# Optimizing a minibinder against the HipA N-terminal subdomain 1 domain-containing protein of *Methyloceanibacter stevinii*

Target sequence: MTHEYELHHRETGPLGENDEYWTLVVPDHGVPYVRHQRSWGNPYRGEVKQDPPRDTPVVDFLEGQSFGPVYDALLKRLRELDLGPGA

Starting binder, a 92-residue minibinder: SEEEEEEEAGMSPEERVEYRLSALRGLRRDLRGFLEDGIQIPPSHREYALRMDERMLRRVRRMARRGNEEVRALAAEVEELLERAMEELRRQ

Structure prediction before any mutation:
Amino acid sequence: MTHEYELHHRETGPLGENDEYWTLVVPDHGVPYVRHQRSWGNPYRGEVKQDPPRDTPVVDFLEGQSFGPVYDALLKRLRELDLGPGA
Amino acid sequence: SEEEEEEEAGMSPEERVEYRLSALRGLRRDLRGFLEDGIQIPPSHREYALRMDERMLRRVRRMARRGNEEVRALAAEVEELLERAMEELRRQ
Repeated sequence: MTHEYELHHRETGPLGENDEYWTLVVPDHGVPYVRHQRSWGNPYRGEVKQDPPRDTPVVDFLEGQSFGPVYDALLKRLRELDLGPGA
Repeated sequence: SEEEEEEEAGMSPEERVEYRLSALRGLRRDLRGFLEDGIQIPPSHREYALRMDERMLRRVRRMARRGNEEVRALAAEVEELLERAMEELRRQ
């Protein structure tokens, strides 16, 4: 069973047209990872760029990040789930 | 909201009004084009468009209630267009 935990969410742009989600995904099999999803582009002008979700293993995410709201939320969630480094 | 305050930090009140009006005018133009010109959104983009419209509708509704007179009037027009566009997207 795969569990997903929201880490951070931002709505930006003057009309909230840009949207970003970061999710901690803990699969039954495999390593935990951070999924980053970004909505952008204007579909009414044919400008939709459908970025695939960007999945980064937690170990790699922590190596590449050392501050910020996603990092803080990730550390907090990992502690709550007893999944921190060395577990 | 906190995100709106961060994005608008450093703008004068007049700059904030124009920032919002410019965005509303752009969206109005795009929605009118979609509704009036028979534009079909590719099936693969329709859920994305609906989700974006839902986010924008929440902000536009706030602007229709809380902006100055010019912002409120334009936001009310855009609100109606968004609702019609979302209905059309679901129909397609």

All structures below, and every reported gain, loss or tie in binding, are computational estimates, not measurements.

## Step 1: L31K, H45Q, Y48I

Evaluated L31K, H45Q and Y48I. This binder was predicted to bind far more weakly than the baseline, which stayed as it was. In the baseline, Leu31 on helix 2 packed against the target's Tyr44, and His45 on helix 3 sat against the target's Val48. The binder's Tyr48, also on helix 3, covered target residues Ser39, Pro43 and Val48 and hydrogen-bonded to the backbone of Trp40 and Gly41. With all three changed, the model no longer placed the binder dependably. A likely contributor is that isoleucine has no polar group to replace the tyrosine's hydrogen bonds, but the three effects cannot be separated.

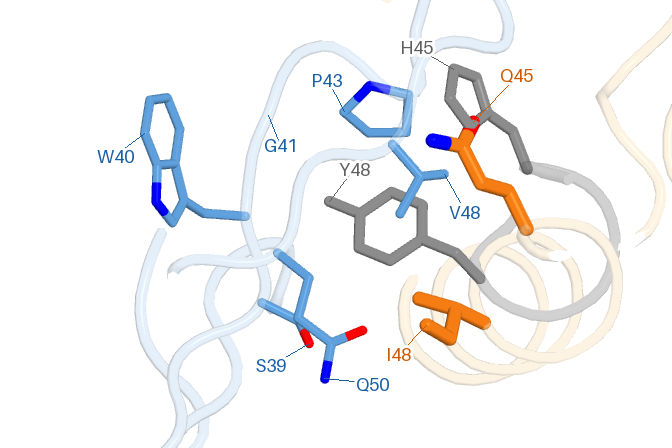
Close-up of Y48I and H45Q, with the old side chains in gray, the new ones in orange and target residues including Trp40, Gly41, Pro43 and Val48 in blue. Dashes in these pictures mark polar contacts in a single prediction; the text counts only contacts that most of the models share.

## Step 2: E7Y, F34W, Y48L

Our model estimated that E7Y, F34W and Y48L together diminished binding, so the baseline was kept. Glu7 on helix 1 had packed on the target's Thr12 and Gly13 and hydrogen-bonded to the Gly13 backbone; Tyr7 held no lasting contact with the target. Trp34 on helix 2 still packed on the target's Tyr44, as Phe34 had. Leu48 kept only Val48 of the target, losing Ser39, Pro43 and both backbone hydrogen bonds. The loss probably reflects polar contacts given up at positions 7 and 48, in proportions this step cannot show.

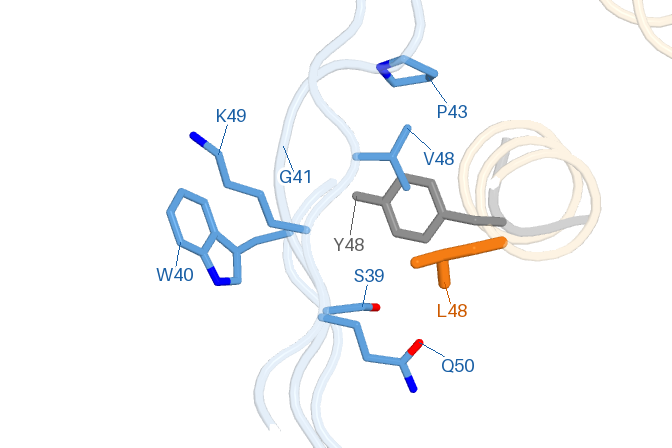
Close-up of Y48L, showing the old and new side chains near target residues including Trp40, Gly41, Pro43 and Val48.

## Step 3: E3K, F34Y, M63F

Introduced into the binder, E3K, F34Y and M63F gave a predicted affinity that was conserved, roughly level with the baseline, and the mutations were not carried forward. Glu3, near the start of helix 1, had only grazed the target's Arg10 and Glu11; Lys3 grazed Glu11 alone. Tyr34 packed on the target's Tyr44 just as Phe34 had, and Phe63 on helix 3 replaced Met63 against the target's Leu15. These contacts were largely like for like, which probably explains the tie, although opposing small effects could also be hidden in it.

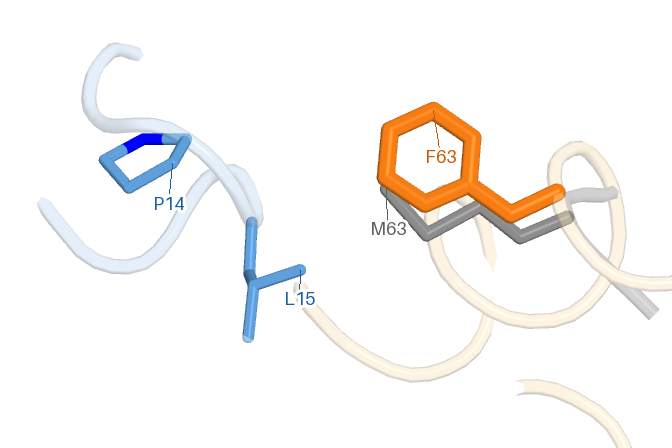
Close-up of M63F, showing the old and new side chains beside the target's Pro14 and Leu15.

## Step 4: E7R, L31I, F34Y

Evaluated E7R, L31I and F34Y. This binder was predicted to bind more weakly than the baseline, which remained in place. Arg7 only grazed the target's Gly13, where Glu7 had packed on Thr12 and Gly13 and hydrogen-bonded to the Gly13 backbone. Nearby Glu4 picked up a hydrogen bond to that same backbone, a partial replacement at best. Ile31 and Tyr34 both still packed on the target's Tyr44. Elsewhere, the binder's Tyr48 lost its hydrogen bond to the Trp40 backbone. The weakened contact at position 7 is a plausible cause, but not an isolated one.

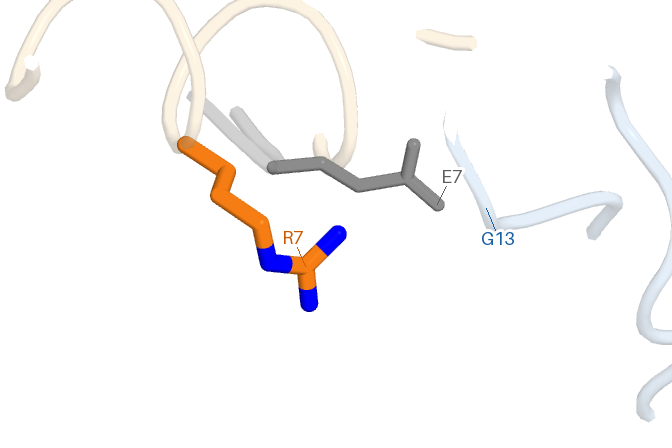
Close-up of E7R beside the target's Gly13, with the old binder laid onto the new predicted complex.

## Step 5: E7D, A49D, R55K

Our model estimated that E7D, A49D and R55K together greatly diminished binding, and the baseline was unchanged. Ala49 on helix 3 had packed on the target's Pro43. Arg55, farther along the same helix, had packed on the target's Glu11 and Asp19, formed a salt bridge with Asp19 and hydrogen-bonded to the backbone of Gly16 and Glu17. The altered binder had no reliable predicted placement, so its new contacts cannot be read. One likely problem is A49D, which put a charge where a small nonpolar side chain had faced a proline. E7D and R55K kept their charges, but either could also have contributed.

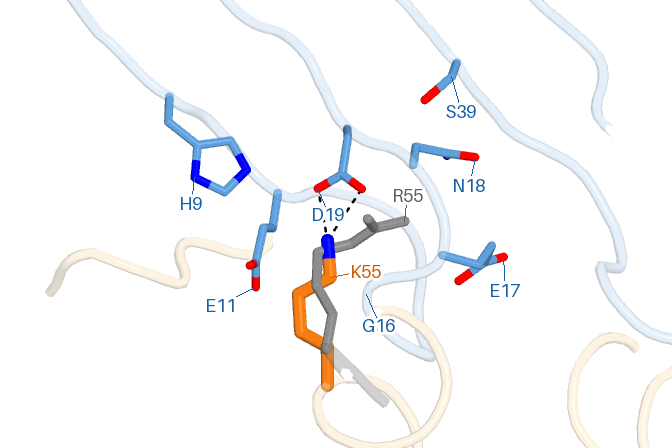
Close-up of R55K, showing the old and new side chains near target residues including Glu11, Gly16, Glu17 and Asp19.

## Step 6: E3A, H45K, R55Y

Introduced into the binder, E3A, H45K and R55Y gave a predicted affinity that was severely compromised. The baseline held. Glu3 had made only light contact with the target, while His45 had packed on the target's Val48. Arg55 had carried the salt bridge to the target's Asp19 along with its backbone hydrogen bonds. No trustworthy arrangement of the complex emerged after the changes. Tyrosine lacks arginine's positive charge and cannot form that salt bridge, which may explain much of the loss.

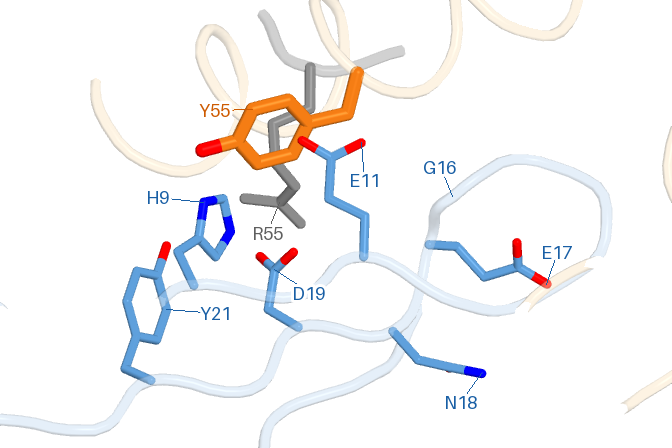
Close-up of R55Y, showing the old and new side chains near target residues including Glu11, Gly16, Glu17 and Asp19.

## Step 7: L24Y, A49I

Evaluated L24Y and A49I. This binder was predicted to bind more weakly than the baseline, so neither mutation was kept. On helix 2, Tyr24 packed on the target's Leu15 as Leu24 had. Ile49 still met the target's Pro43 and added Tyr44. Around them, however, Ile41 lost the target's Tyr44, His45 lost Val48, and the binder's Tyr48 lost its hydrogen bond to the Trp40 backbone. The bulkier side chain at position 49 may have disturbed these neighbors, though L24Y could share the blame.

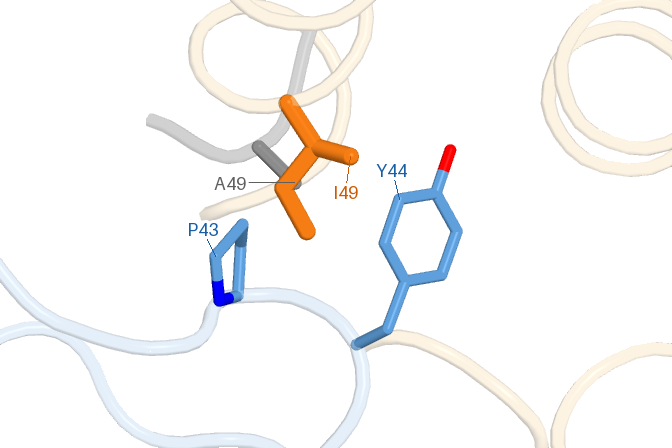
Close-up of A49I, showing the old and new side chains beside the target's Pro43 and Tyr44.

## Step 8: H45S, R55E

Our model estimated that H45S and R55E together greatly diminished binding, leaving the baseline in place. Ser45 was a smaller replacement for the histidine that had packed on the target's Val48. R55E reversed the charge at a position that had paired with the target's Asp19 and packed on its Glu11. The complex could not be modelled with confidence. Glutamate would be expected to repel both acidic target residues, making the charge reversal the likelier culprit.

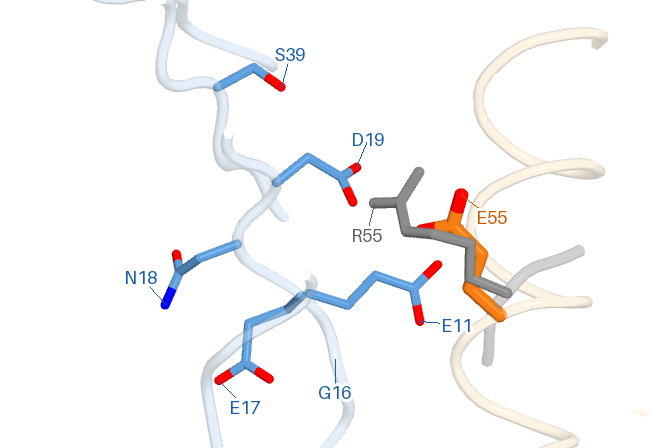
Close-up of R55E, showing the old and new side chains near target residues including Glu11, Gly16, Glu17 and Asp19.

## Step 9: E3L, A23V, L89K

Introduced into the binder, E3L, A23V and L89K gave a predicted affinity that was severely compromised, and the baseline carried on. Glu3 had only skimmed the target's Arg10 and Glu11, and Leu89 on helix 4 had only skimmed Tyr44. Ala23 on helix 2 had packed on the target's Pro14 and Leu15. The modelled complex was too uncertain to give replacement contacts. The added bulk of valine at the packed Ala23 position is one possible cause, but the contacts do not settle it.

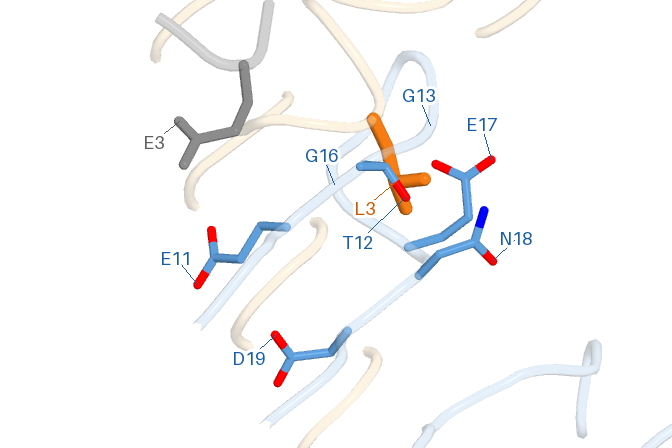
Close-up of E3L near target residues including Glu11, Thr12 and Gly13, with the variant laid onto the earlier design's predicted complex.

## Step 10: E3D, Y48F

Evaluated E3D and Y48F. This binder was predicted to bind more strongly than the baseline and became the new baseline. Asp3 packed on the target's Arg10 and Glu11 and hydrogen-bonded to the Glu11 backbone, where Glu3 had made only light contact. Phe48 packed on the target's Trp40, Pro43 and Val48, but gave up the hydrogen bonds that the binder's Tyr48 had made to the backbone of Trp40 and Gly41. The new Asp3 contacts and the retained aromatic ring plausibly outweighed that loss; the gain cannot be divided between the two mutations.

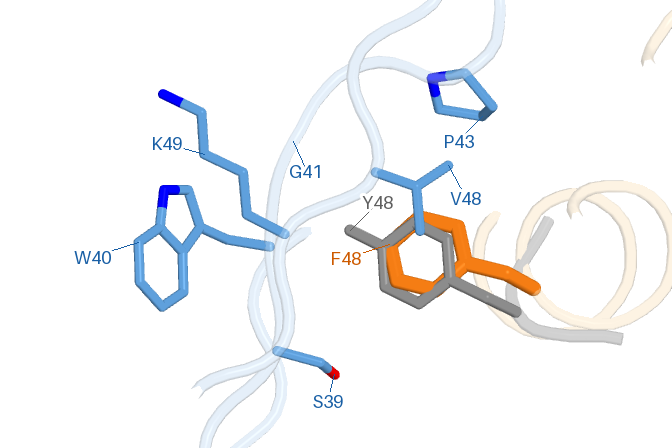
Close-up of Y48F, showing the old and new side chains near target residues including Trp40, Gly41, Pro43 and Val48.

## Step 11: F34Y, M52F, M56A

Our model estimated that F34Y, M52F and M56A together boosted binding, and all three entered the baseline. Tyr34 kept the packing on the target's Tyr44. Phe52 on helix 3 packed on the target's Glu17, Asn42, Pro43 and Tyr44, whereas Met52 had reached only Glu17 and Pro43. Ala56 lost the methionine's packing on Leu15 and Glu17 but formed a backbone-to-backbone hydrogen bond with the target's Leu15. Some contacts disappeared elsewhere, including Leu24 and Met63 against Leu15. The broader aromatic contact at position 52 is a reasonable explanation, though not a proven one.

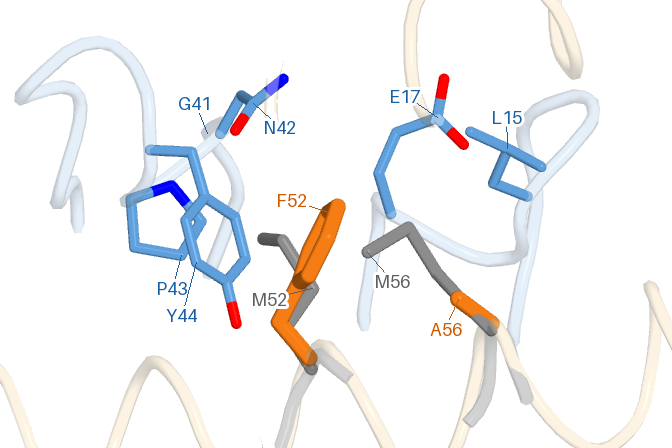
Close-up of M52F and M56A, showing the old and new side chains near target residues including Leu15, Glu17, Asn42, Pro43 and Tyr44.

## Step 12: L27I, F48L, F52L

Introduced into the binder, L27I, F48L and F52L gave a predicted affinity that was severely compromised, so the baseline was retained. Ile27 on helix 2 kept its packing on the target's Leu15. Leu48 lost the target's Trp40 while keeping Pro43 and Val48, and Leu52 lost Asn42 and Tyr44 while keeping Glu17 and Pro43. A new salt bridge between the binder's Glu6 and the target's Arg10 did not rescue the design. The loss of two aromatic rings, and of the surface they covered, probably mattered.

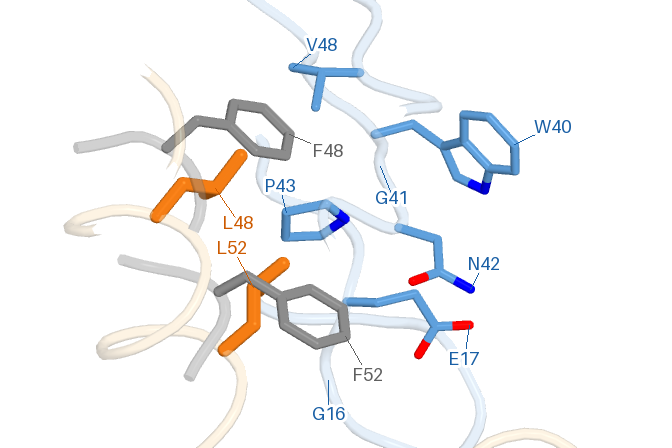
Close-up of F52L and F48L, showing the old and new side chains near target residues including Glu17, Trp40, Asn42, Pro43 and Val48.

## Step 13: A23Q, M63V

Evaluated A23Q and M63V. This binder was predicted to bind more weakly than the baseline, which was kept. Gln23 still packed on the target's Pro14 but lost Leu15. Met63 had been touching Pro14 only lightly, and Val63 made no lasting contact. On helix 1, Asp3 lost both its packing on the target's Glu11 and its hydrogen bond to that residue's backbone. Putting a polar side chain beside Leu15 may have hurt, but the contacts do not show why helix 1 was also affected.

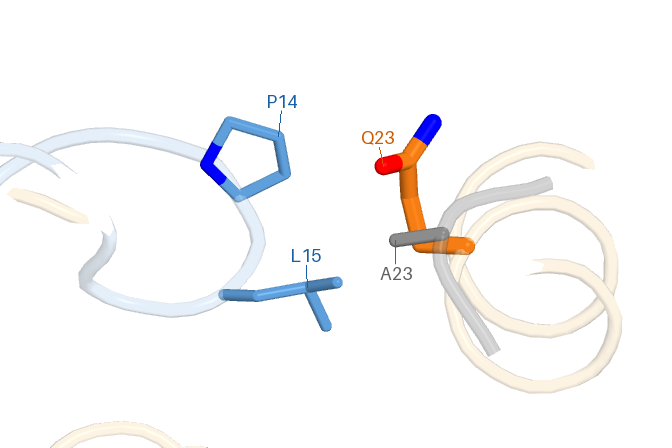
Close-up of A23Q, showing the old and new side chains beside the target's Pro14 and Leu15.

## Step 14: F52I, R59H

Our model estimated that F52I and R59H together greatly diminished binding, and neither was adopted. Ile52 packed only on the target's Glu17, losing Asn42, Pro43 and Tyr44. Arg59 on helix 3 had hydrogen-bonded to the backbone of the target's Glu11 and Gly13; His59 kept one hydrogen bond, to Glu11, and still packed on Leu15 and Gly16. The backbone hydrogen bond between Ala56 and Leu15 also vanished. Isoleucine's smaller, nonaromatic side chain probably accounted for part of the damage, with the reduced bonding at position 59 a second candidate.

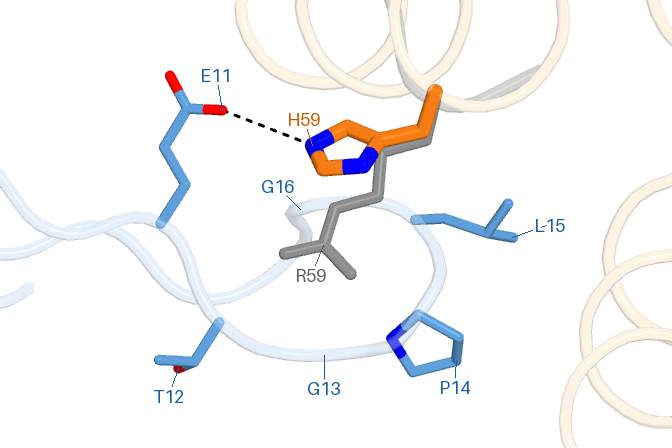
Close-up of R59H, showing the old and new side chains near target residues including Glu11, Gly13, Leu15 and Gly16.

## Step 15: D30M, R55L

Introduced into the binder, D30M and R55L gave a predicted affinity that was severely compromised. The baseline did not move. Asp30 on helix 2 had hydrogen-bonded to the target's Asn42 and formed a salt bridge with Arg45; Met30 only packed on Tyr44 and Arg45. Leu55 still packed on the target's Glu11 and Asp19, but lost the salt bridge to Asp19 and the hydrogen bond to the Gly16 backbone. The binder's Arg51 formed a new salt bridge with Asp19, evidently without making up the difference. Replacing two charged side chains with nonpolar ones among charged partners is the likely fault.

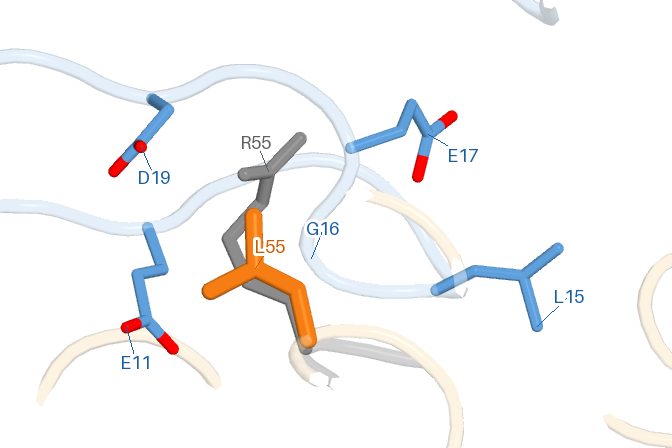
Close-up of R55L, showing the old and new side chains near target residues including Glu11, Gly16, Glu17 and Asp19.

## Step 16: D53F, R59K, M63L

Evaluated D53F, R59K and M63L. This binder was predicted to bind far more weakly than the baseline, which stood. Asp53 on helix 3 had packed on the target's Tyr44 and hydrogen-bonded to it. Arg59 had linked to the backbone of Glu11 and Gly13, while Met63 had made only slight contact with Pro14. The model lost confidence in how the partners fit together. Phenylalanine cannot supply the hydrogen bond that Asp53 made, a plausible contributor, but R59K may also have cost binding.

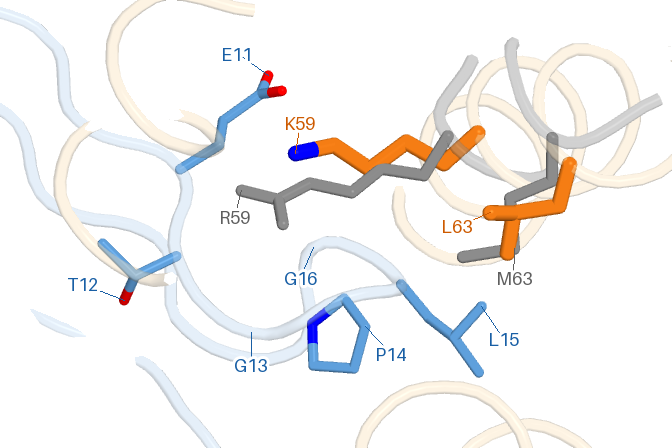
Close-up of R59K and M63L, showing the old and new side chains near target residues including Glu11, Gly13, Pro14 and Leu15.

## Step 17: R32L, F52M, R59H

Our model estimated that R32L, F52M and R59H together diminished binding, and the baseline was left alone. Position 32 on helix 2 had no lasting target contact before or after. Met52 kept the target's Pro43 and Tyr44 but lost Glu17 and Asn42. His59 again made a single hydrogen bond, to Glu11, in place of the arginine's links to the backbone of Glu11 and Gly13. The narrower contact at position 52 and the reduced bonding at position 59 both fit the result.

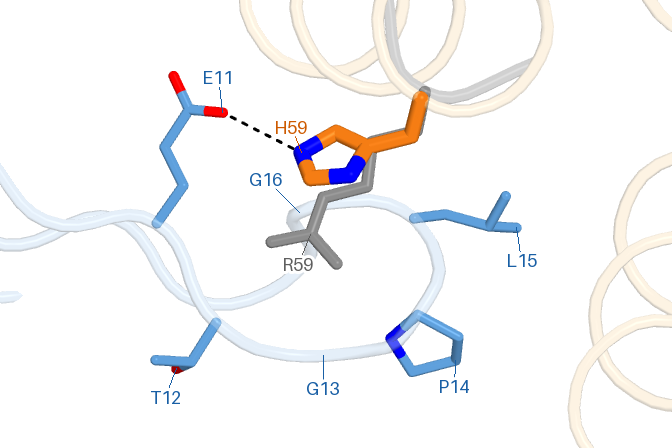
Close-up of R59H, showing the old and new side chains near target residues including Glu11, Gly13, Leu15 and Gly16.

## Step 18: L27G, R62Y, M63Y

Introduced into the binder, L27G, R62Y and M63Y gave a predicted affinity that was improved, and all three joined the baseline. Gly27 gave up most of the leucine's contact with the target's Leu15, and position 62 on helix 3 had no lasting target contact either way. Tyr63 hydrogen-bonded to the backbone of the target's Pro14, which Met63 had only brushed. That new polar contact is the clearest candidate for the gain. The contacts do not explain how the design tolerated L27G, or whether R62Y helped.

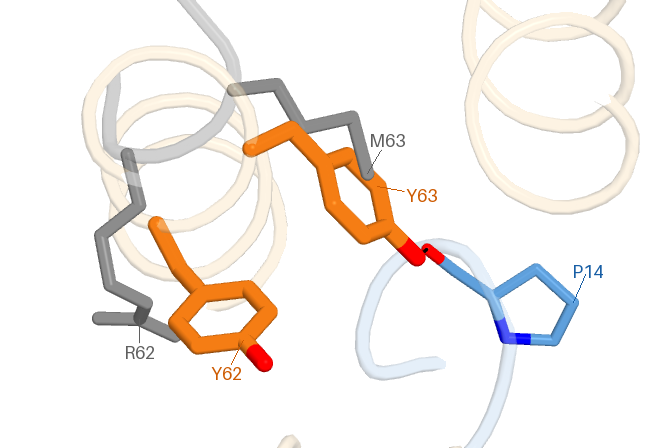
Close-up of M63Y and R62Y, showing the old and new side chains near the target's Pro14.

## Final design

The last baseline was the best design overall, predicted to bind far more strongly than the starting binder. It carried E3D, L27G, F34Y, Y48F, M52F, M56A, R62Y and M63Y.

Final binder sequence: SEDEEEEEAGMSPEERVEYRLSALRGGRRDLRGYLEDGIQIPPSHREFALRFDERALRRVRYYARRGNEEVRALAAEVEELLERAMEELRRQ

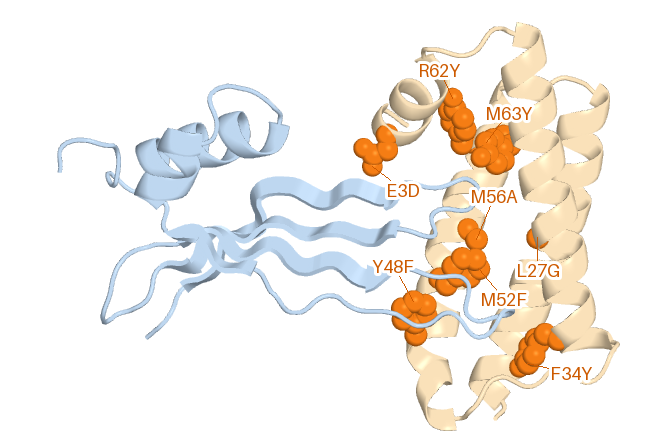
The whole final complex, with the target in pale blue, the binder in pale orange and the side chains that differ from the start shown as orange spheres.

## What this target wants from a binder

The predictions favored an aromatic patch on helix 3 against the target's Trp40, Pro43, Tyr44 and Val48. Phenylalanine appeared at positions 48 and 52 in the improved designs, while leucine or isoleucine at either position, and a return to methionine at 52, came only in weaker sets. On helix 2, Tyr34 and Phe34 both packed on the target's Tyr44, and neither was clearly better.

They also favored keeping the charged and polar anchors. Arg55 faced the target's Asp19 and the Gly16 backbone, and lysine, tyrosine, glutamate and leucine there all came in much weaker designs. Arg59 served the backbone of Glu11 and Gly13; histidine and lysine fared poorly in company. Asp30 suited Asn42 and Arg45, and Asp53 suited Tyr44, though each was tested only once, alongside other changes. On helix 1, Glu7 was best left alone, and aspartate at position 3 was the only replacement there found in an improved design.

Near the target's Pro14 and Leu15, Ala23 was best kept small and nonpolar, since neither valine nor glutamine came in a successful set. Ala49, against Pro43, likewise did poorly as aspartate or isoleucine. At position 63, tyrosine looked most useful, phenylalanine was neutral in its set, and valine and leucine came in weaker ones.

The main things to avoid are acidic side chains facing Asp19, loss of the aromatic rings at positions 48 and 52, and nonpolar replacements for the charged anchors. Because every step combined mutations, these are patterns in the predictions, not isolated effects.